The target is the addiction module toxin RelE, from candidate-phyla bacteria.

Target sequence: MTISYTKNFIKQSKKLDSKQRAKLISRIELYSDKPVSPLLRDHALKGKYKNYRSIDISGDMRALYLLSKNEAIFDIVGTHSQLYG

Starting nanobody, numbered sequentially along the chain: QVQLVETGGGLVQPGGSLRLSCAASGFIFSNYSMGWARQVPGKGLEWVSRISVIGFIDYQDSVKGRFTISRDNAKSTVYLQMNSLKPEDTAVYYCAKTVGSTIETALLWGQGTQVTVSS

Structure prediction before any mutation:
């Protein structure tokens, strides 16, 4: 399964501090290797982010992605207040 | 077949340049962070540079400003441009597929390419 990243995801990733960014990279690597890991708490979203799936990065920070047959496209990263606030 | 193949090593004089290439096959290259490590004679293996899945780059302090890592996902290749080479850069250089920041987190190693910097 191919993993790709939108321009928005890259832009938001650059705004993270070095610690948050290292954690983001680690969780994407975990997704690449073991997408079923319980650490990711991978799940479908409803409402505002209908059609997105979410994985845990740290604390309340999440990475949101769109899943198709053979591709996962990471689009948004942020804390709960950034995603819903 | 899953493999990493390094090329571009050789003998150069101090102050010279070399460009290392690492061709990957048998896996989805863009899904993984990649790096270059080196084994200096008589010493253990150490990271030289890493480039993450999202393009963030890390360098060992001793090579900052002289070495540049890059990746071309379309060609499944990672590169190390080495400028202003010093005798202390003499080592076997290894390409790696990795999921972390330590040598122990590397998933796959190439066979290595010798770089020798000497008058």
């Amino acid at each position: 399964m191919t993993i790709s990243y939108t321009k928005n995801f890259i832009k938001q990733s650059k705004k993270l501090d070095s610690k948050q960014r290292a954690k983001l990279i680690s969780r994407i690597e975990l997704y690449s290797d073991k997408p079923v890991s319980p650490l990711l708490r991978d799940h479908a979203l409803k409402g505002k982010y209908k059609n997105y799936r979410s994985i845990d990065i740290s604390g309340d920070m999440r990475a949101l992605y769109l899943l198709s047959k053979n591709e996962a496209i990471f689009d948004i990263v942020g804390t709960h207040s950034q995603l819903y606030g | 077949q899953v493999q990493l193949v390094e090329t571009g090593g050789g003998l150069v004089q101090p102050g010279g340049s070399l460009r290392l290439s690492c061709a990957a096959s048998g896996f989805i290259f863009s899904n993984y962070s990649m790096g270059w490590a080196r084994q200096v004679p008589g010493k253990g293996l150490e990271w030289v540079s890493r480039i993450s899945v999202i393009g963030f780059i890390d360098y060992q302090d001793s090579v900052k400003g002289r070495f540049t890592i890059s990746r071309d996902n379309a060609k499944s290749t990672v590169y190390l441009q080495m400028n202003s080479l010093k005798p202390e850069d003499t080592a076997v250089y290894y390409c790696a597929k990795t999921v972390g920041s330590t040598i122990e987190t590397a998933l796959l190693w190439g066979q290595g390419t010798q770089v020798t910097v000497s008058s």

Every structure and every gain or loss in binding described here comes from computation, and none has been checked by experiment.

What does the swap N31I do? In the starting design, our first parent, N31 in the binder's CDR1 hydrogen-bonds to the backbone of target M1 and I3 and rests against I3, while its own backbone bonds to target S32.

Prediction: Binding weakens sharply, and no reliable bound structure emerges. Isoleucine has no side-chain donor or acceptor, so the likely cost is the hydrogen bonding to the target's N-terminal backbone.

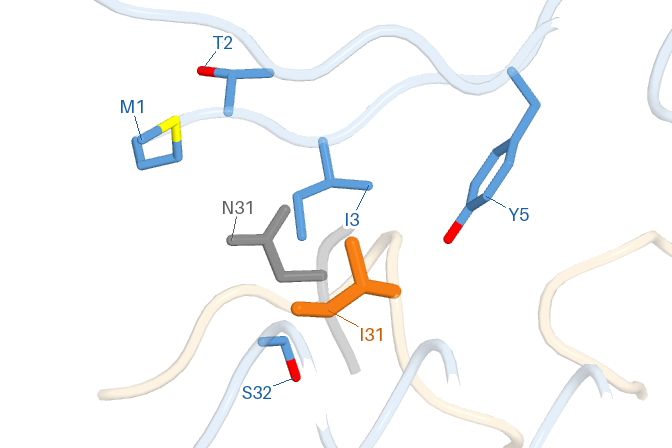
N31I beside target M1, I3 and S32, with the old side chain in gray, the new one in orange and target residues in blue. Here and below, any dashes link polar atoms that lie close in one sampled model; the discussion ignores those that don't recur across predictions.

How about N31T, which puts a small polar residue in place of the asparagine that bonds to target M1 and I3?

Prediction: This also weakens binding greatly, leaving the binder's placement uncertain. Threonine can form hydrogen bonds, but its short, branched side chain probably cannot match the reach and geometry of the amide.

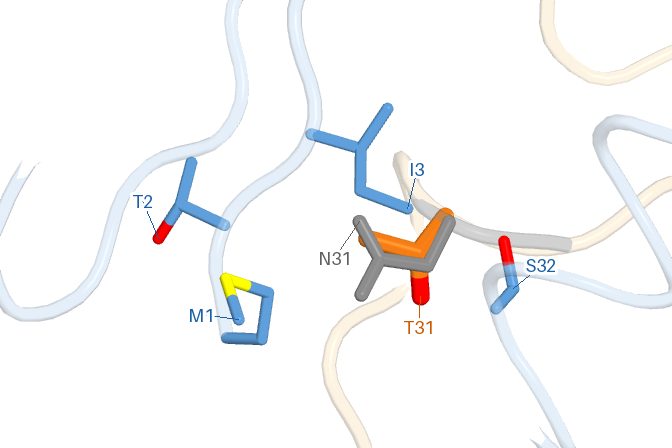
N31T with target M1, T2, I3 and S32.

What happens with S33E, also in CDR1? The binder's serine forms a hydrogen bond with target E29.

Prediction: The variant binds far more weakly and has no dependable docked structure. Glutamate would set a negative charge beside target E29, plausibly turning a hydrogen bond into a repulsion.

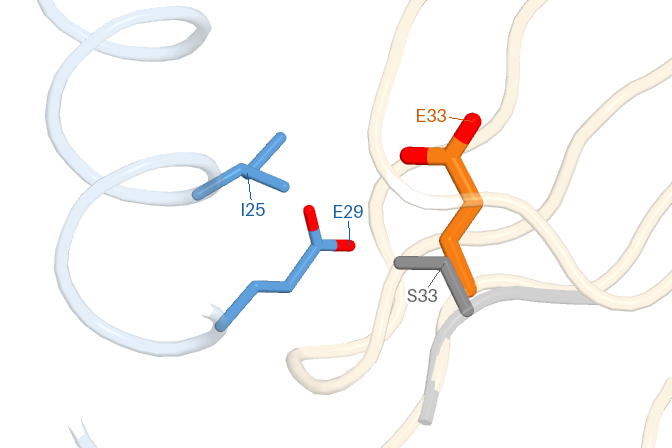
S33E near target I25 and E29.

In CDR3, the binder's G100 only grazes target E29. What is the effect of G100I?

Prediction: The swap weakens binding. The complex cannot be modelled with confidence, so there are no new contacts to interpret. The loop may need glycine's small size or backbone freedom.

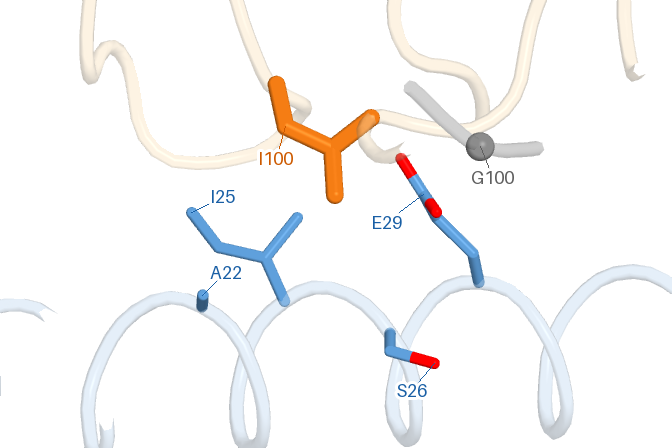
G100I laid onto the parent's pose, with target A22, I25, S26 and E29.

What about I54N in CDR2, where the binder's isoleucine sits against target Y5, I10 and I25?

Prediction: Binding falls steeply, with no convincing pose for the variant. These target residues form a hydrophobic patch, where a polar amide would probably give up water without finding good partners in return.

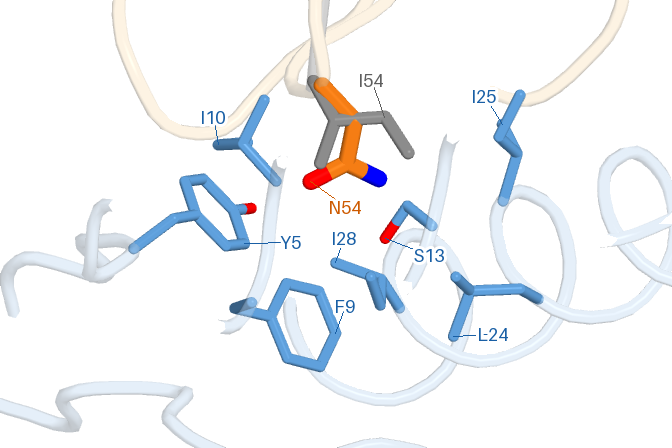
I54N overlaid on the parent's pose, among target residues including Y5, I10 and I25.

How does I54L fare, offering a different shape to the same target Y5, I10 and I25?

Prediction: Leucine strengthens binding, and this variant becomes the parent. L54 keeps the contact with target Y5 and trades I10 and I25 for F9, L24 and I28. Leucine is the same size as isoleucine but branches farther from the backbone, which seems to fit this patch better.

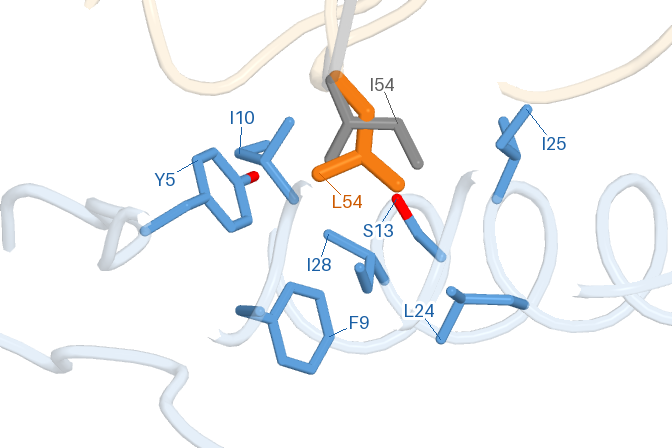
I54L among target Y5, F9, I10, L24, I25 and I28.

The binder's Y32, in CDR1, makes only glancing contact with target S32 and D33. What does Y32W change?

Prediction: Binding weakens. The larger ring does settle against target S32 and D33, and binder N31 gains a contact with target T2, so the contacts do not explain the loss. The parent keeps its tyrosine.

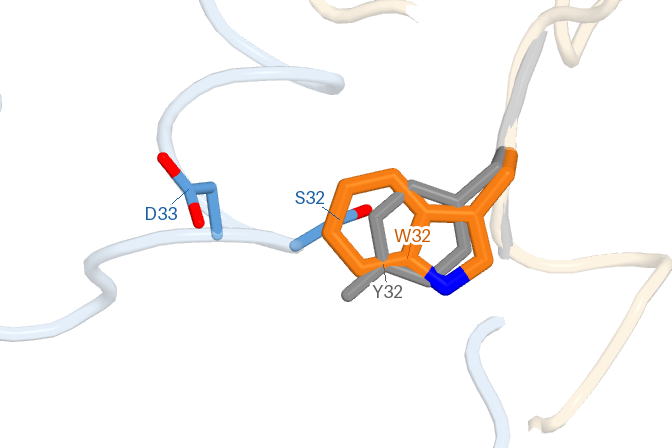
Y32W next to target S32 and D33.

What comes of S52A, which removes the hydroxyl from a CDR2 serine lying against target I25?

Prediction: The swap strengthens binding and joins I54L in the parent. A52 still touches target I25, and a methyl group probably suits that nonpolar neighbor better than a hydroxyl does. Shifts elsewhere may contribute: binder R50 forms a salt bridge with target E29, binder S33 presses against E29, and binder Y32 hydrogen-bonds to the backbone of target S32. L54 loses its contact with target I28.

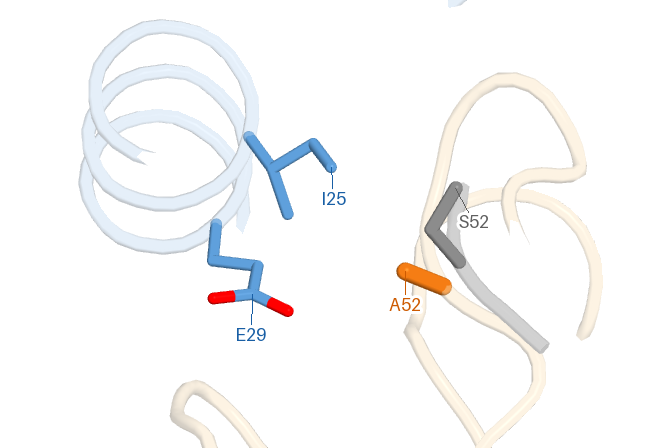
S52A with target I25 and E29.

With A52 in place, what does L54I do? The binder's leucine now contacts target Y5, F9 and L24.

Prediction: Going back to isoleucine weakens binding considerably. It keeps target Y5 and L24 but touches I25 instead of F9, and binder Y32, S33 and V53 each lose a contact. The branching at position 54 may affect how the surrounding interface sits.

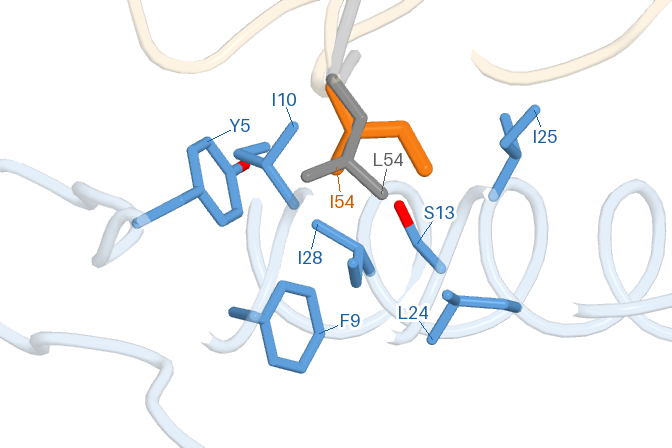
L54I beside target Y5, F9, L24 and I25.

What is the result of T98D in CDR3, where the binder's threonine just brushes target E29?

Prediction: Binding is much weaker. D98 brings a negative charge close to target E29, making repulsion the likely cause. Binder Y32 gains a hydrogen bond to target D33, but both it and N31 lose their bonds to target S32.

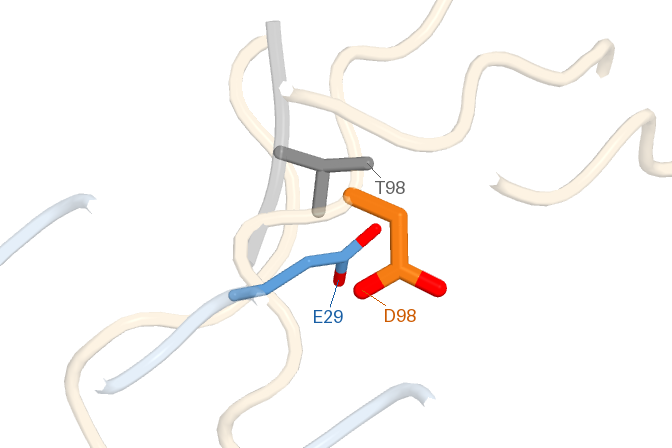
T98D and target E29.

How does S33D compare with the parent, whose S33 both hydrogen-bonds to target E29 and leans on it?

Prediction: Aspartate weakens binding severely, and no trustworthy complex results. Both acidic residues have now fared poorly here despite their different lengths, which points to their charge beside target E29.

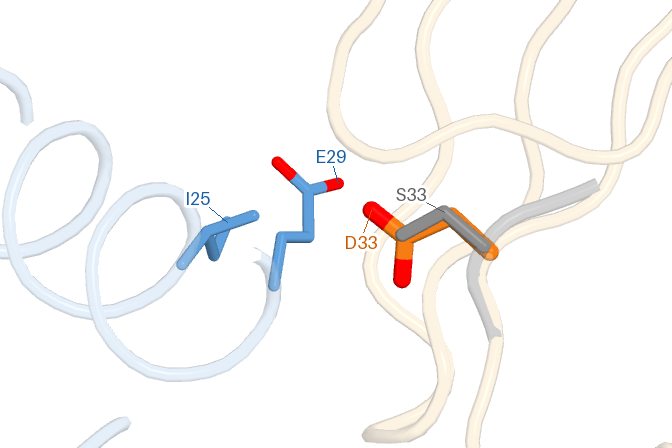
S33D placed on the parent's pose, near target I25 and E29.

What follows from A52W, which offers a broad aromatic ring where the binder's alanine meets target I25?

Prediction: A large drop in binding follows. W52 still contacts target I25, while the hydrogen bonds from binder N31 and Y32 rearrange around target S32 and D33. Serine, alanine and tryptophan all reach I25, so that contact alone cannot rank them. The ring's bulk may nudge the binder out of its preferred seat.

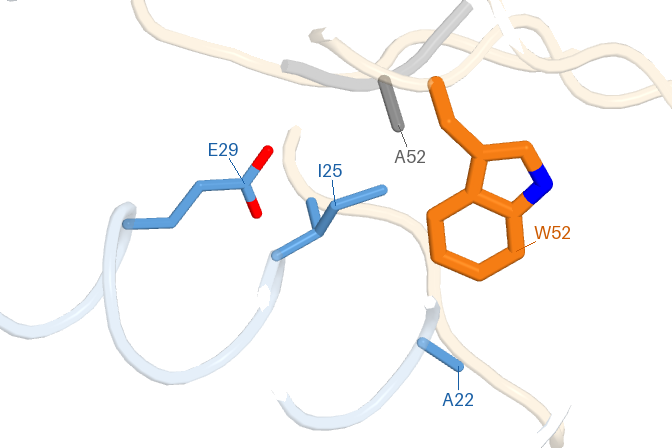
A52W with target A22, I25 and E29.

The binder's V99, in CDR3, lies against target E29 and D33. How does V99R turn out?

Prediction: Arginine weakens binding markedly. It keeps the contact with target E29 and even forms a salt bridge with D33. However, binder Y32 leaves target S32 to bond with D33, and binder S33 no longer presses on E29. The new charge pair may not repay the cost of fitting in a long, flexible side chain.

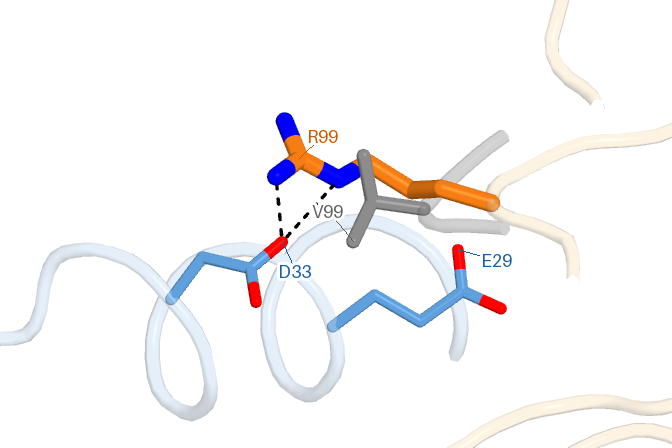
V99R beside target E29 and D33.

What does F56D do in CDR2? The binder's phenylalanine touches target S13, K14, R21 and I25.

Prediction: Binding strengthens, and F56D is carried forward with I54L and S52A. D56 gives up target S13 and K14, stays against R21 and I25, and adds a salt bridge to R21. That pairing plausibly outweighs the lost ring contacts. Elsewhere, L54 regains target I28, while the backbones of binder N31 and G100 lose their hydrogen bonds to target S32 and E29, respectively.

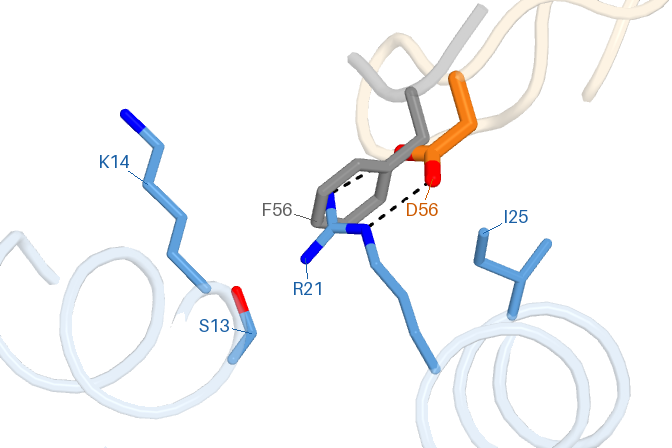
F56D among target S13, K14, R21 and I25.

How does L54I behave alongside D56? In this parent, the leucine reaches target Y5, F9, L24 and I28.

Prediction: Isoleucine again weakens binding by a wide margin. It returns to its original target partners, Y5, I10 and I25. Leucine is thus favored in three backgrounds, and in each it reaches target F9 while isoleucine does not, suggesting that this contact matters.

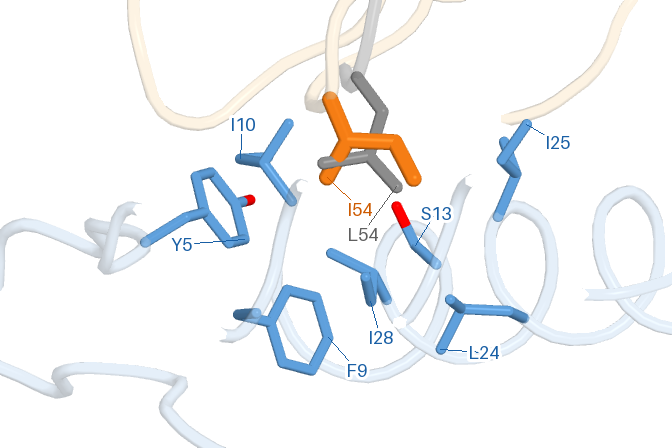
L54I with target Y5, F9, I10, L24, I25 and I28.

What happens with G100Y, at the CDR3 glycine that scarcely meets target E29?

Prediction: The variant binds much more weakly. Y100 lies against target I25 and bonds to E29 through its backbone, but E29 loses its salt bridge to binder R50 and its close packing with S33 and V99. Making room for a side chain here may disturb the arrangement around that glutamate.

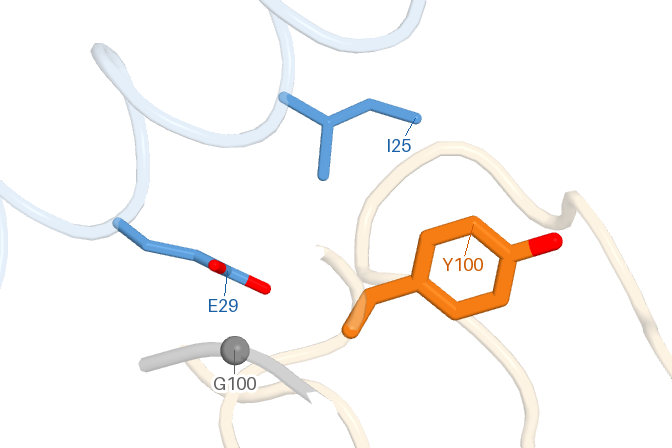
G100Y near target I25 and E29.

What about N31W? The binder's asparagine still hydrogen-bonds to the backbone of target M1 and I3 and sits against I3.

Prediction: Tryptophan greatly weakens binding, and the variant cannot be placed reliably on the target. Like isoleucine and threonine, it presumably cannot reproduce the compact amide's bonds to the target backbone.

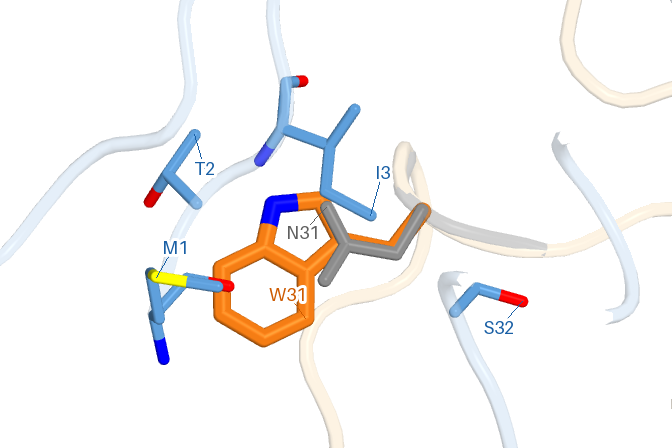
N31W superimposed on the parent's pose, with target M1, T2, I3 and S32.

How does G100N fare, adding a modest polar side chain where the binder's glycine skims target E29?

Prediction: Binding weakens substantially. N100 makes a backbone hydrogen bond to target E29, the backbone of binder N31 regains its bond to target S32, and L54 adds target I25. These gains do not account for the outcome. With isoleucine, tyrosine and asparagine all disfavored, the loop probably depends on glycine's flexibility or lack of bulk.

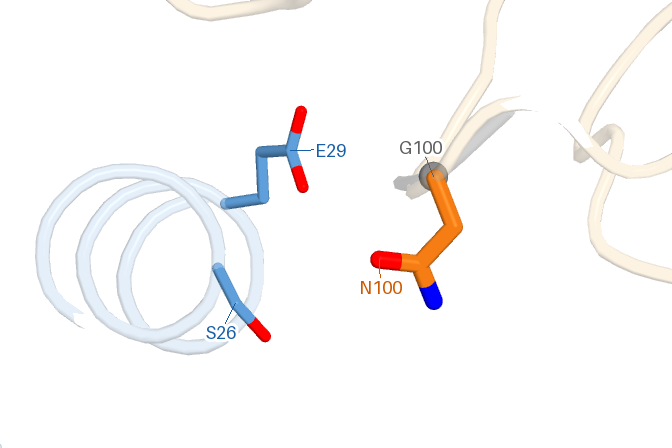
G100N beside target S26 and E29.

The best design overall carries S52A, I54L and F56D. It is predicted to bind far more strongly than the start, and its interface is modelled with confidence.

Final sequence: QVQLVETGGGLVQPGGSLRLSCAASGFIFSNYSMGWARQVPGKGLEWVSRIAVLGDIDYQDSVKGRFTISRDNAKSTVYLQMNSLKPEDTAVYYCAKTVGSTIETALLWGQGTQVTVSS

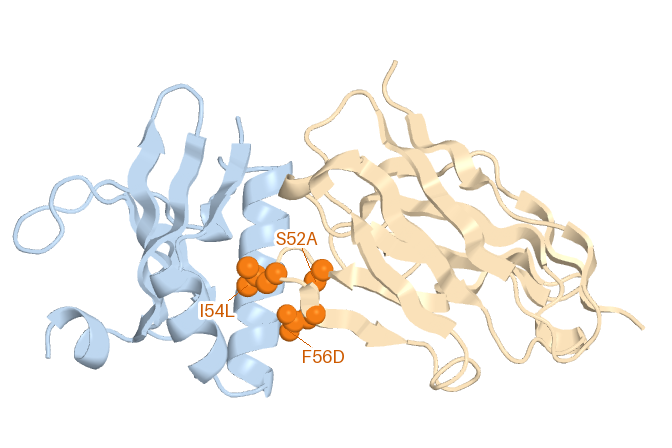
The whole final complex, with the target in pale blue, the binder in pale orange and the side chains changed by S52A, I54L and F56D as orange spheres.

So what does RelE want from a binder? In CDR2, the predictions favor nonpolar side chains of the appropriate shape: leucine at 54 against target Y5, F9, L24 and I28, and a small alanine at 52 against target I25. Between them, binder V53 also meets target I28. At 56, they prefer an aspartate paired with target R21 over an aromatic ring.

On the polar side, they favor asparagine at binder position 31, bonding to the backbone of target M1 and I3, and tyrosine at 32, bonding to the backbone of target S32. Target E29 is a hub, met by the hydroxyl of binder S33, the positive charge of R50 and the compact side chain of V99, with glycine preferred at 100.

The predictions argue against acidic residues at binder positions 33 and 98, isoleucine or asparagine at 54, tryptophan at 32 or 52, and arginine at 99. Extra contacts alone are a poor guide here, since several variants gain them and are still predicted to weaken binding.